# Nanobody variants against a SiaC family protein

The target is a SiaC family regulatory phosphoprotein domain-containing protein from Crocinitomicaceae.

Target sequence, possibly a single domain of the protein: MSVNIEASIKTPAINMSETDGSISIKGISIPEDPHEFYGPLIQAISEYKTTPAERTALNLHLEYFNTSSTLIIRNLIKELHGIKTKTELVVNWFFESDDEDMKEAGEEFALLFADIKFNVTPVDSFA

Starting nanobody, numbered sequentially along the chain: QVQLQESGGGLVQAGGSLRLSCAGSGRFSDMLLTAWFRQAPGKEREFVSSITKSPKIKVYRDSVKGRFTIARDNAANAVYLQMNSLKPEDTAVYYCAAMGTNFRFDYWGQGTQVTVSS

Structure prediction before any mutation:
């Protein structure tokens, strides 16, 4: 199963491959209804958890996100944390090198999930 | 409370078309996501397609992309699955399911049989 949602002005691109164990969220996250927008991804993760791939990677390239998106992203990571004994889980939080706010946000998430591999990694540009 | 009833299944020749309907009642208008699942004899249930309430987002299992189209009619509290270019491997019982804010599919229909003959 795969999930592919194109980015919009207010919502990130979402790409998930159950076979590859990869989840990508990229762009701006300020959806009008965050539960509705993220519902398909959360559903896909729920199905994935029953028979996860050997390795699982969550890759986040967020340019901006609001408080309601923060709560959902936290819950998303928590759901994946629940299967860390069934899969080799890594979370990659990417931030643009000059974005101190996004760096700090990544570091706060990393502290919250200190018992999983959580990388906070600068890049020049999300492109 | 949400109740779901599927209809529109039947027997069709390979290459044919069917349109499934999922009629929702009760608090169906509160559901965020409605999905079609299918289960063939001796196999596990598998995801087919889903649609959000808005209905801006539609997701398809890879094997049905380009052949199946999901649609939602909020005035009728209904979700539809148009199945074209049907193949024998599409033979299954098709279930409608609905998800609320707890992100679980707590509500399921009874299923409708789809049989595709060669």
């Amino acid at each position: 199963m795969s999930v592919n949602i194109e980015a919009s002005i207010k919502t990130p691109a979402i790409n998930m491959s159950e076979t590859d164990g990869s989840i990508s969220i990229k762009g701006i996250s300020i959806p009008e209804d965050p539960h509705e927008f993220y519902g398909p991804l959360i559903q896909a993760i729920s199905e994935y958890k029953t028979t996860p791939a050997e390795r699982t990677a969550l890759n986040l390239h967020l340019e901006y996100f609001n408080t309601s998106s923060t709560l959902i992203i936290r819950n998303l990571i928590k759901e994946l944390h629940g299967i860390k004994t069934k899969t080799e889980l890594v979370v990659n939080w990417f931030f643009e090198s000059d974005d101190e706010d996004m760096k700090e946000a990544g570091e706060e998430f990393a502290l919250l999930f200190a018992d999983i591999k959580f990388n906070v990694t600068p890049v020049d540009s999300f492109a | 409370q949400v109740q779901l009833q599927e209809s529109g299944g039947g027997l069709v020749q390979a290459g044919g078309s069917l349109r499934l309907s999922c009629a929702g009642s009760g608090r169906f208008s509160d559901m965020l996501l409605t999905a079609w699942f299918r289960q063939a004899p001796g196999k596990e249930r598998e995801f087919v397609s889903s649609i959000t309430k808005s209905p801006k987002i539609k997701v398809y299992r890879d094997s049905v992309k380009g052949r199946f189209t999901i649609a939602r009619d909020n005035a009728a509290n209904a979700v539809y699955l148009q199945m074209n270019s049907l193949k024998p491997e599409d033979t299954a019982v098709y279930y409608c399911a609905a998800m609320g804010t707890n992100f679980r599919f707590d509500y399921w229909g009874q299923g409708t049989q789809v049989t595709v003959s060669s």

All structures and binding effects described here are computed predictions, not laboratory measurements.

## CDR2 beside the target's E36

With the starting design as the incumbent, what does S54H in the binder's CDR2 do?

Result: The variant underperforms in silico by a wide margin. The binder's S54 hydrogen-bonds to the target's E36 through both its backbone and its hydroxyl. With histidine, no reliable binding arrangement emerges, suggesting that a ring cannot reproduce serine's short-range fit to the carboxylate.

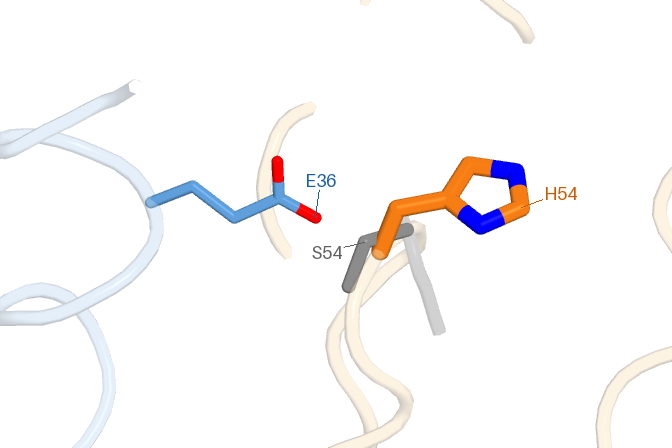
S54H near the target's E36, with the old side chain in gray, the new one in orange and target residues in blue. Dashes in these pictures mark polar contacts in a single prediction; the text counts only contacts that most of the models share.

How does K53R, at the neighboring CDR2 position, compare?

Result: It roughly ties with the incumbent in silico and is not kept. Arginine preserves the backbone hydrogen bond that lysine makes to the target's E36 and adds a salt bridge to the target's D33. The charges are complementary, but the new contact brings no clear benefit.

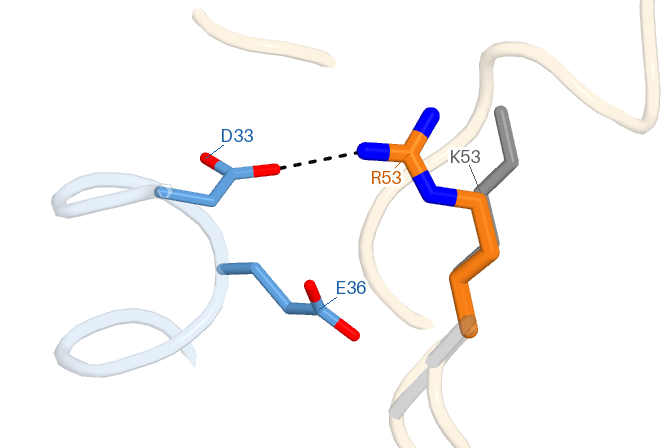
K53R with the target's D33 and E36.

What happens with S54Y in CDR2?

Result: This variant badly underperforms the incumbent in silico. Serine's hydrogen bonds to the target's E36 give way to a complex too uncertain to interpret. Tyrosine also carries a hydroxyl, but holds it much farther from the backbone, probably too far to play the same role.

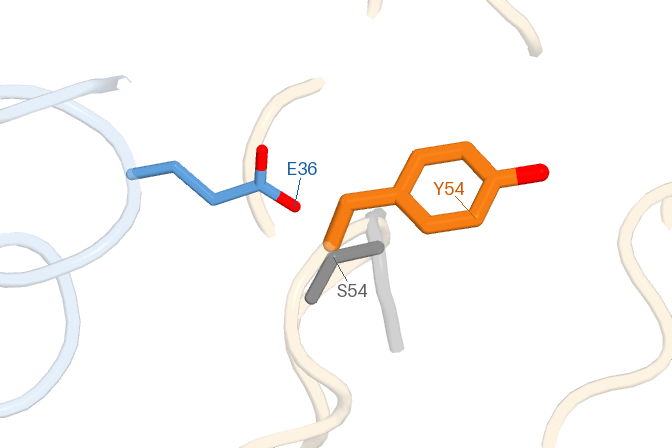
S54Y with the target's E36.

## CDR3 and CDR2 along the target's helical face

What is the effect of F103M in the binder's CDR3?

Result: In silico, the variant is about level with the incumbent, which stays. The binder's F103 rests against the target's H35, G39 and I42. Methionine keeps H35 and I42 but loses G39, and the binder's M99 leaves the target's Q43. A flexible hydrophobic chain appears to be an adequate substitute for the ring.

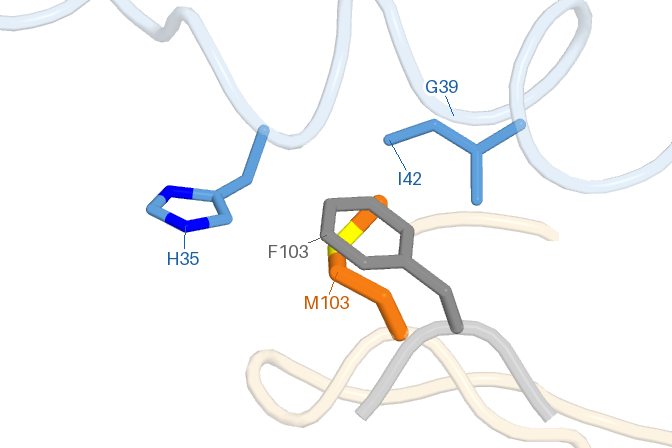
F103M with the target's H35, G39 and I42.

And F103G, at the same position?

Result: It underperforms severely in silico. Glycine removes the side chain that covers the target's H35, G39 and I42, and the binder can no longer be placed with confidence. The likely cause is lost hydrophobic bulk, although a floppier loop may contribute.

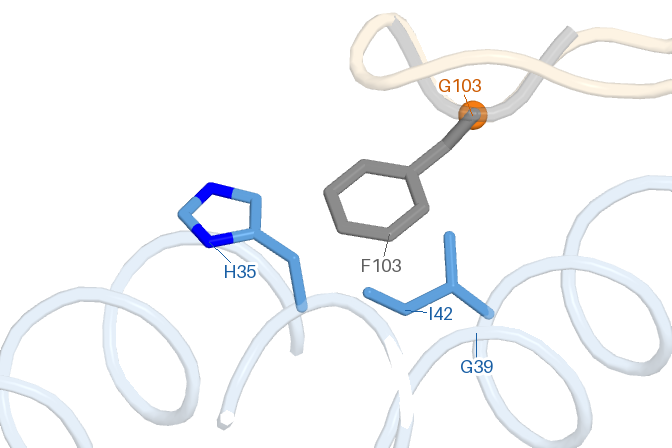
F103G laid onto the earlier design's pose, with the target's H35, G39 and I42.

Back in CDR2, how does S54N fare?

Result: Here the variant underperforms heavily in silico. Asparagine can donate hydrogen bonds, yet it yields no dependable model of the complex, whereas serine engages the target's E36. Polarity alone seems insufficient, and the length and geometry of the side chain probably matter too.

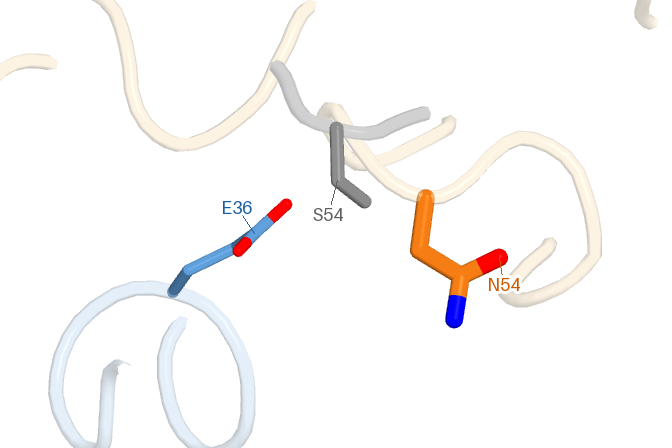
S54N with the target's E36.

What follows from I57F in CDR2?

Result: The variant greatly underperforms in silico. The binder's I57 nestles against a nonpolar patch formed by the target's I5, F37 and P40. Phenylalanine is also hydrophobic, but leaves the binder's placement uncertain. A flat, rigid ring may suit this patch less well than a compact, branched chain.

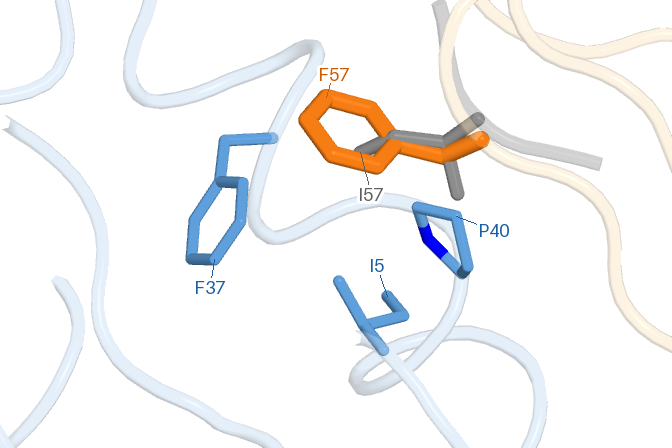
I57F with the target's I5, F37 and P40.

How does F105L in CDR3 affect the design?

Result: It outperforms the incumbent in silico by a large margin and takes its place. Phenylalanine lies against the target's Q43, while leucine only grazes it. Elsewhere, the binder's framework residue F37 gains contact with the target's E47, and the binder's M99 shifts from the target's Q43 to G39. Leucine's own contact hardly explains the gain, so the smaller side chain may be letting its neighbors settle more favorably.

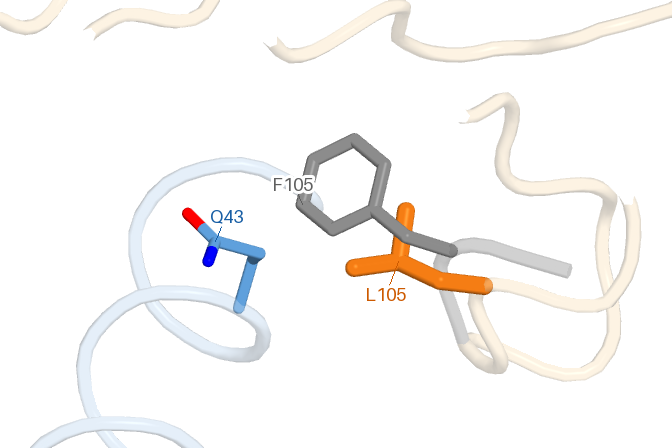
F105L with the target's Q43.

With F105L in place, what does T101Y in CDR3 do?

Result: The variant outperforms in silico and becomes the incumbent. Threonine scarcely reaches the target's H35, whereas tyrosine packs against it and hydrogen-bonds to the target's D33. A ring tipped with a hydroxyl plausibly suits this pairing of histidine and carboxylate. The gain comes despite a lost contact between the binder's F47 and the target's E47.

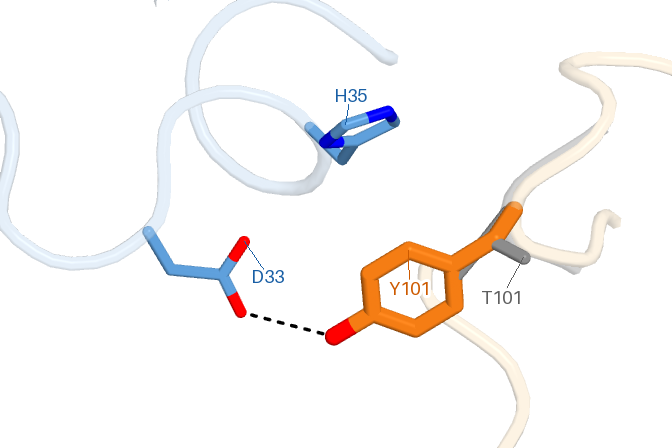
T101Y with the target's D33 and H35.

## CDR2 around the target's D33, E36 and F37

The incumbent now carries F105L + T101Y. How does adding S54D turn out?

Result: It underperforms in silico. Aspartate keeps the backbone hydrogen bond to the target's E36 but loses the one made by serine's hydroxyl, and the binder's M99 loses contact with the target's G39. Aspartate is normally unable to donate a side-chain hydrogen bond, and its negative charge probably sits poorly beside glutamate.

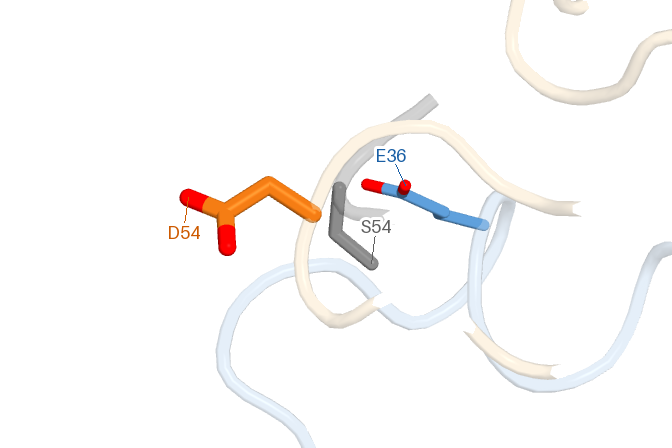
S54D with the target's E36.

What about S54R on the same incumbent?

Result: In silico, this variant underperforms drastically. A positive charge could in principle pair with the target's E36, but no trustworthy arrangement of the complex appears. Together with the other changes at this position, this points to a need for serine's small size and closely held hydroxyl.

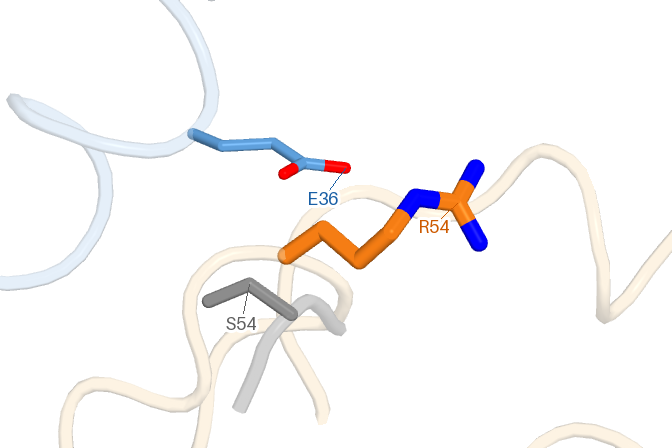
S54R with the target's E36.

How does K53R compare in the presence of F105L + T101Y?

Result: The variant again performs on a par with the incumbent in silico, so lysine stays. Arginine forms the salt bridge to the target's D33 and retains the backbone hydrogen bond to the target's E36. The contacts do not reveal why the added bridge makes so little difference.

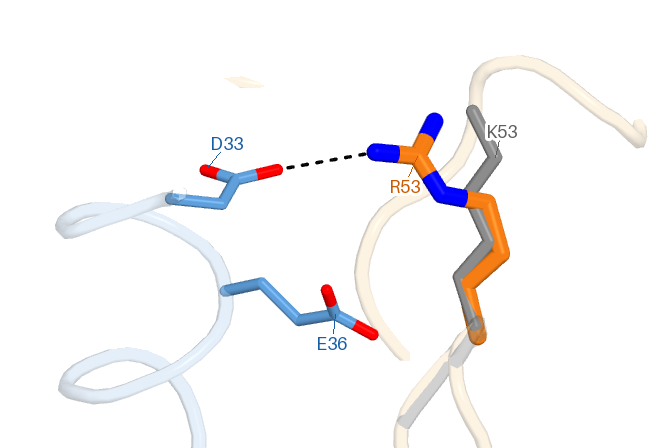
K53R with the target's D33 and E36.

And I57F in this background?

Result: It underperforms the incumbent in silico, though this time the complex can be interpreted. Phenylalanine keeps isoleucine's contacts with the target's I5 and F37 but loses P40. The hydrogen bond from the binder's Y101 to the target's D33 also disappears, hinting that a poor fit here disturbs other parts of the interface.

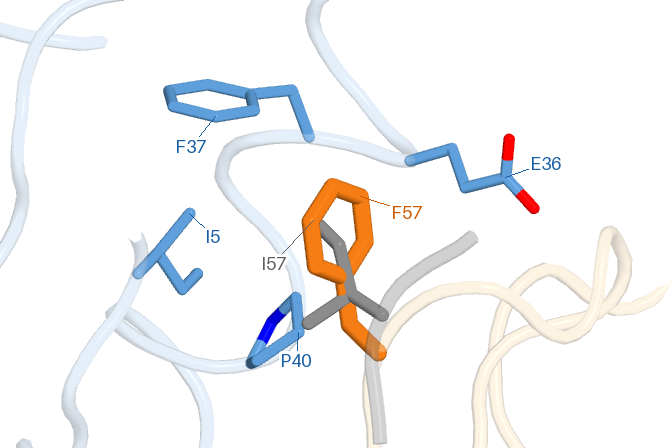
I57F with the target's I5, E36, F37 and P40.

## CDR3 beside the target's H35 and I42

What does F103L in CDR3 do?

Result: The variant neither outperforms nor underperforms appreciably in silico, and phenylalanine stays. Like methionine, leucine touches the target's H35 and I42 but gives up G39, while the binder's Y101 gains packing against the target's D33. This supports the inference that the position needs nonpolar bulk but not necessarily a ring.

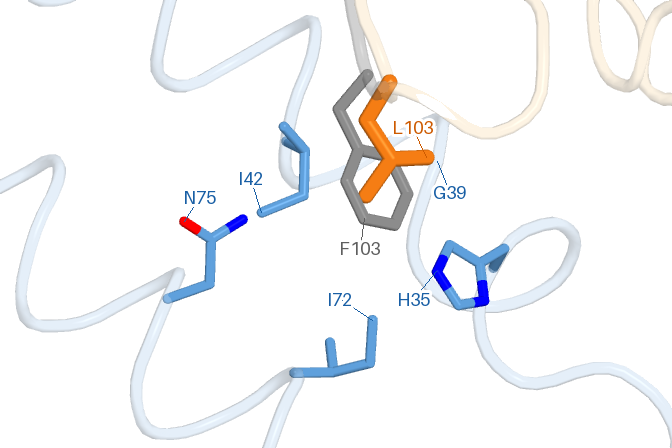
F103L with the target's H35, G39, I42, I72 and N75.

How does F103Y fare?

Result: This change underperforms in silico. Tyrosine keeps phenylalanine's packing on the target's H35, G39 and I42 and adds a hydrogen bond to H35, but the binder's Y101 loses its bond to the target's D33. The hydroxyl may be awkward in a partly nonpolar site, or may unsettle the loop. An added hydrogen bond does not guarantee a better design.

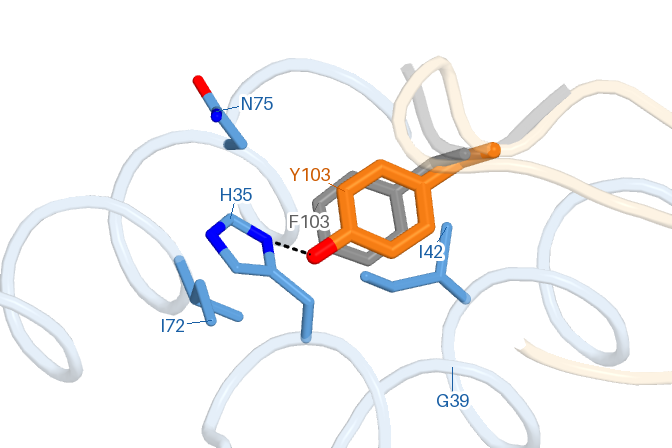
F103Y with the target's H35, G39, I42, I72 and N75.

## CDR2 near the target's N-terminus and P40

What is the effect of V59Y in CDR2?

Result: The variant underperforms sharply in silico. The binder's V59 sits against V3 in the target's N-terminal strand, a pairing of small hydrophobic side chains. With tyrosine, the model gives no convincing complex. Crowding is a plausible cause, though there are no dependable contacts to confirm it.

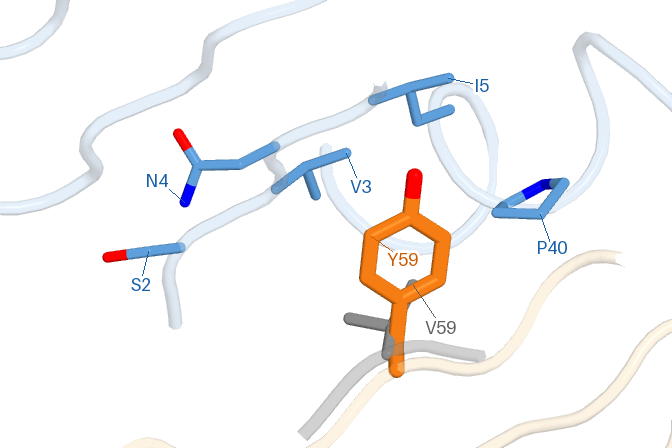
V59Y with the target's S2, V3, N4, I5 and P40.

What happens with S50M in CDR2?

Result: It outperforms the incumbent in silico and is kept. Serine makes no consistent contact with the target, while methionine reaches the target's P40 and Q43, probably filling unused space with a flexible nonpolar chain. The binder's L33 gains contact with the target's G39, and the binder's F47 regains the target's E47. The binder's K53 trades its backbone hydrogen bond to the target's E36 for packing against that residue.

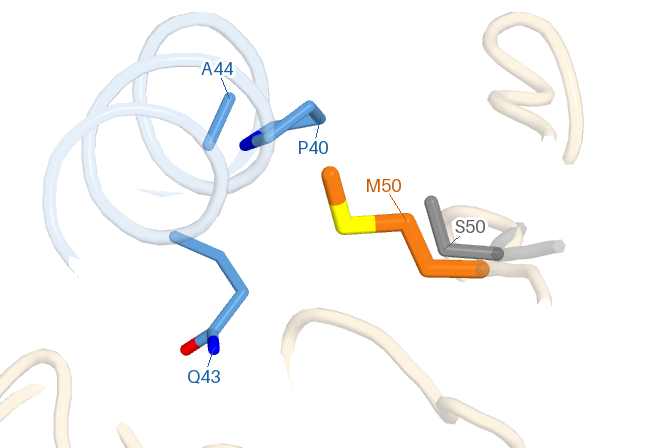
S50M with the target's P40, Q43 and A44.

## What the target wants from a binder

The best design overall carries F105L + T101Y + S50M. It far outperforms the starting nanobody in silico, and its interface is predicted with confidence.

Final sequence: QVQLQESGGGLVQAGGSLRLSCAGSGRFSDMLLTAWFRQAPGKEREFVSMITKSPKIKVYRDSVKGRFTIARDNAANAVYLQMNSLKPEDTAVYYCAAMGYNFRLDYWGQGTQVTVSS

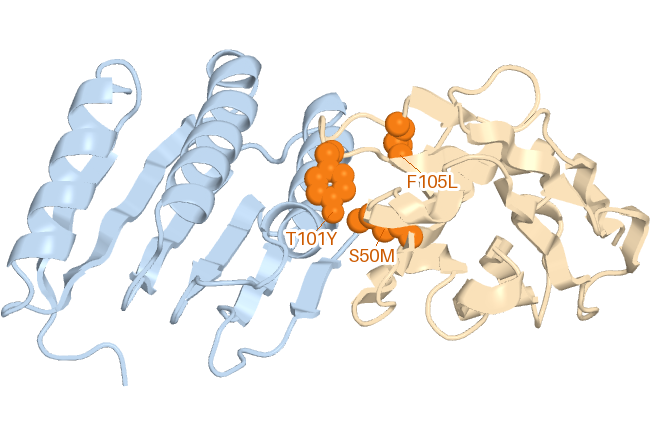
The whole final complex, with the target in pale blue, the binder in pale orange and the side chains that differ from the start as orange spheres.

The predictions favor close, mostly hydrophobic coverage of the target's helical face from H35 to E47. The binder's L33, M50, T52 and I57 gather around the target's P40, with methionine preferred to serine at position 50 and isoleucine to phenylalanine at 57. Position 103 needs a sizeable nonpolar side chain against the target's H35 and I42, and phenylalanine, leucine and methionine serve about equally. At 105, beside the target's Q43, leucine is strongly favored over phenylalanine. The binder's V59 and D62 hold the target's N-terminal end.

The favored polar contacts are specific: serine at binder position 54 for the target's E36, and tyrosine at 101 for the target's D33 and H35. Position 53 accepts lysine or arginine.

The predictions argue against every tested replacement of S54, against phenylalanine at 57 and tyrosine at 59, and against glycine or tyrosine at 103. Added bulk appears useful where a side chain falls short of the target, as at 50 and 101, and costly where a small one already fits.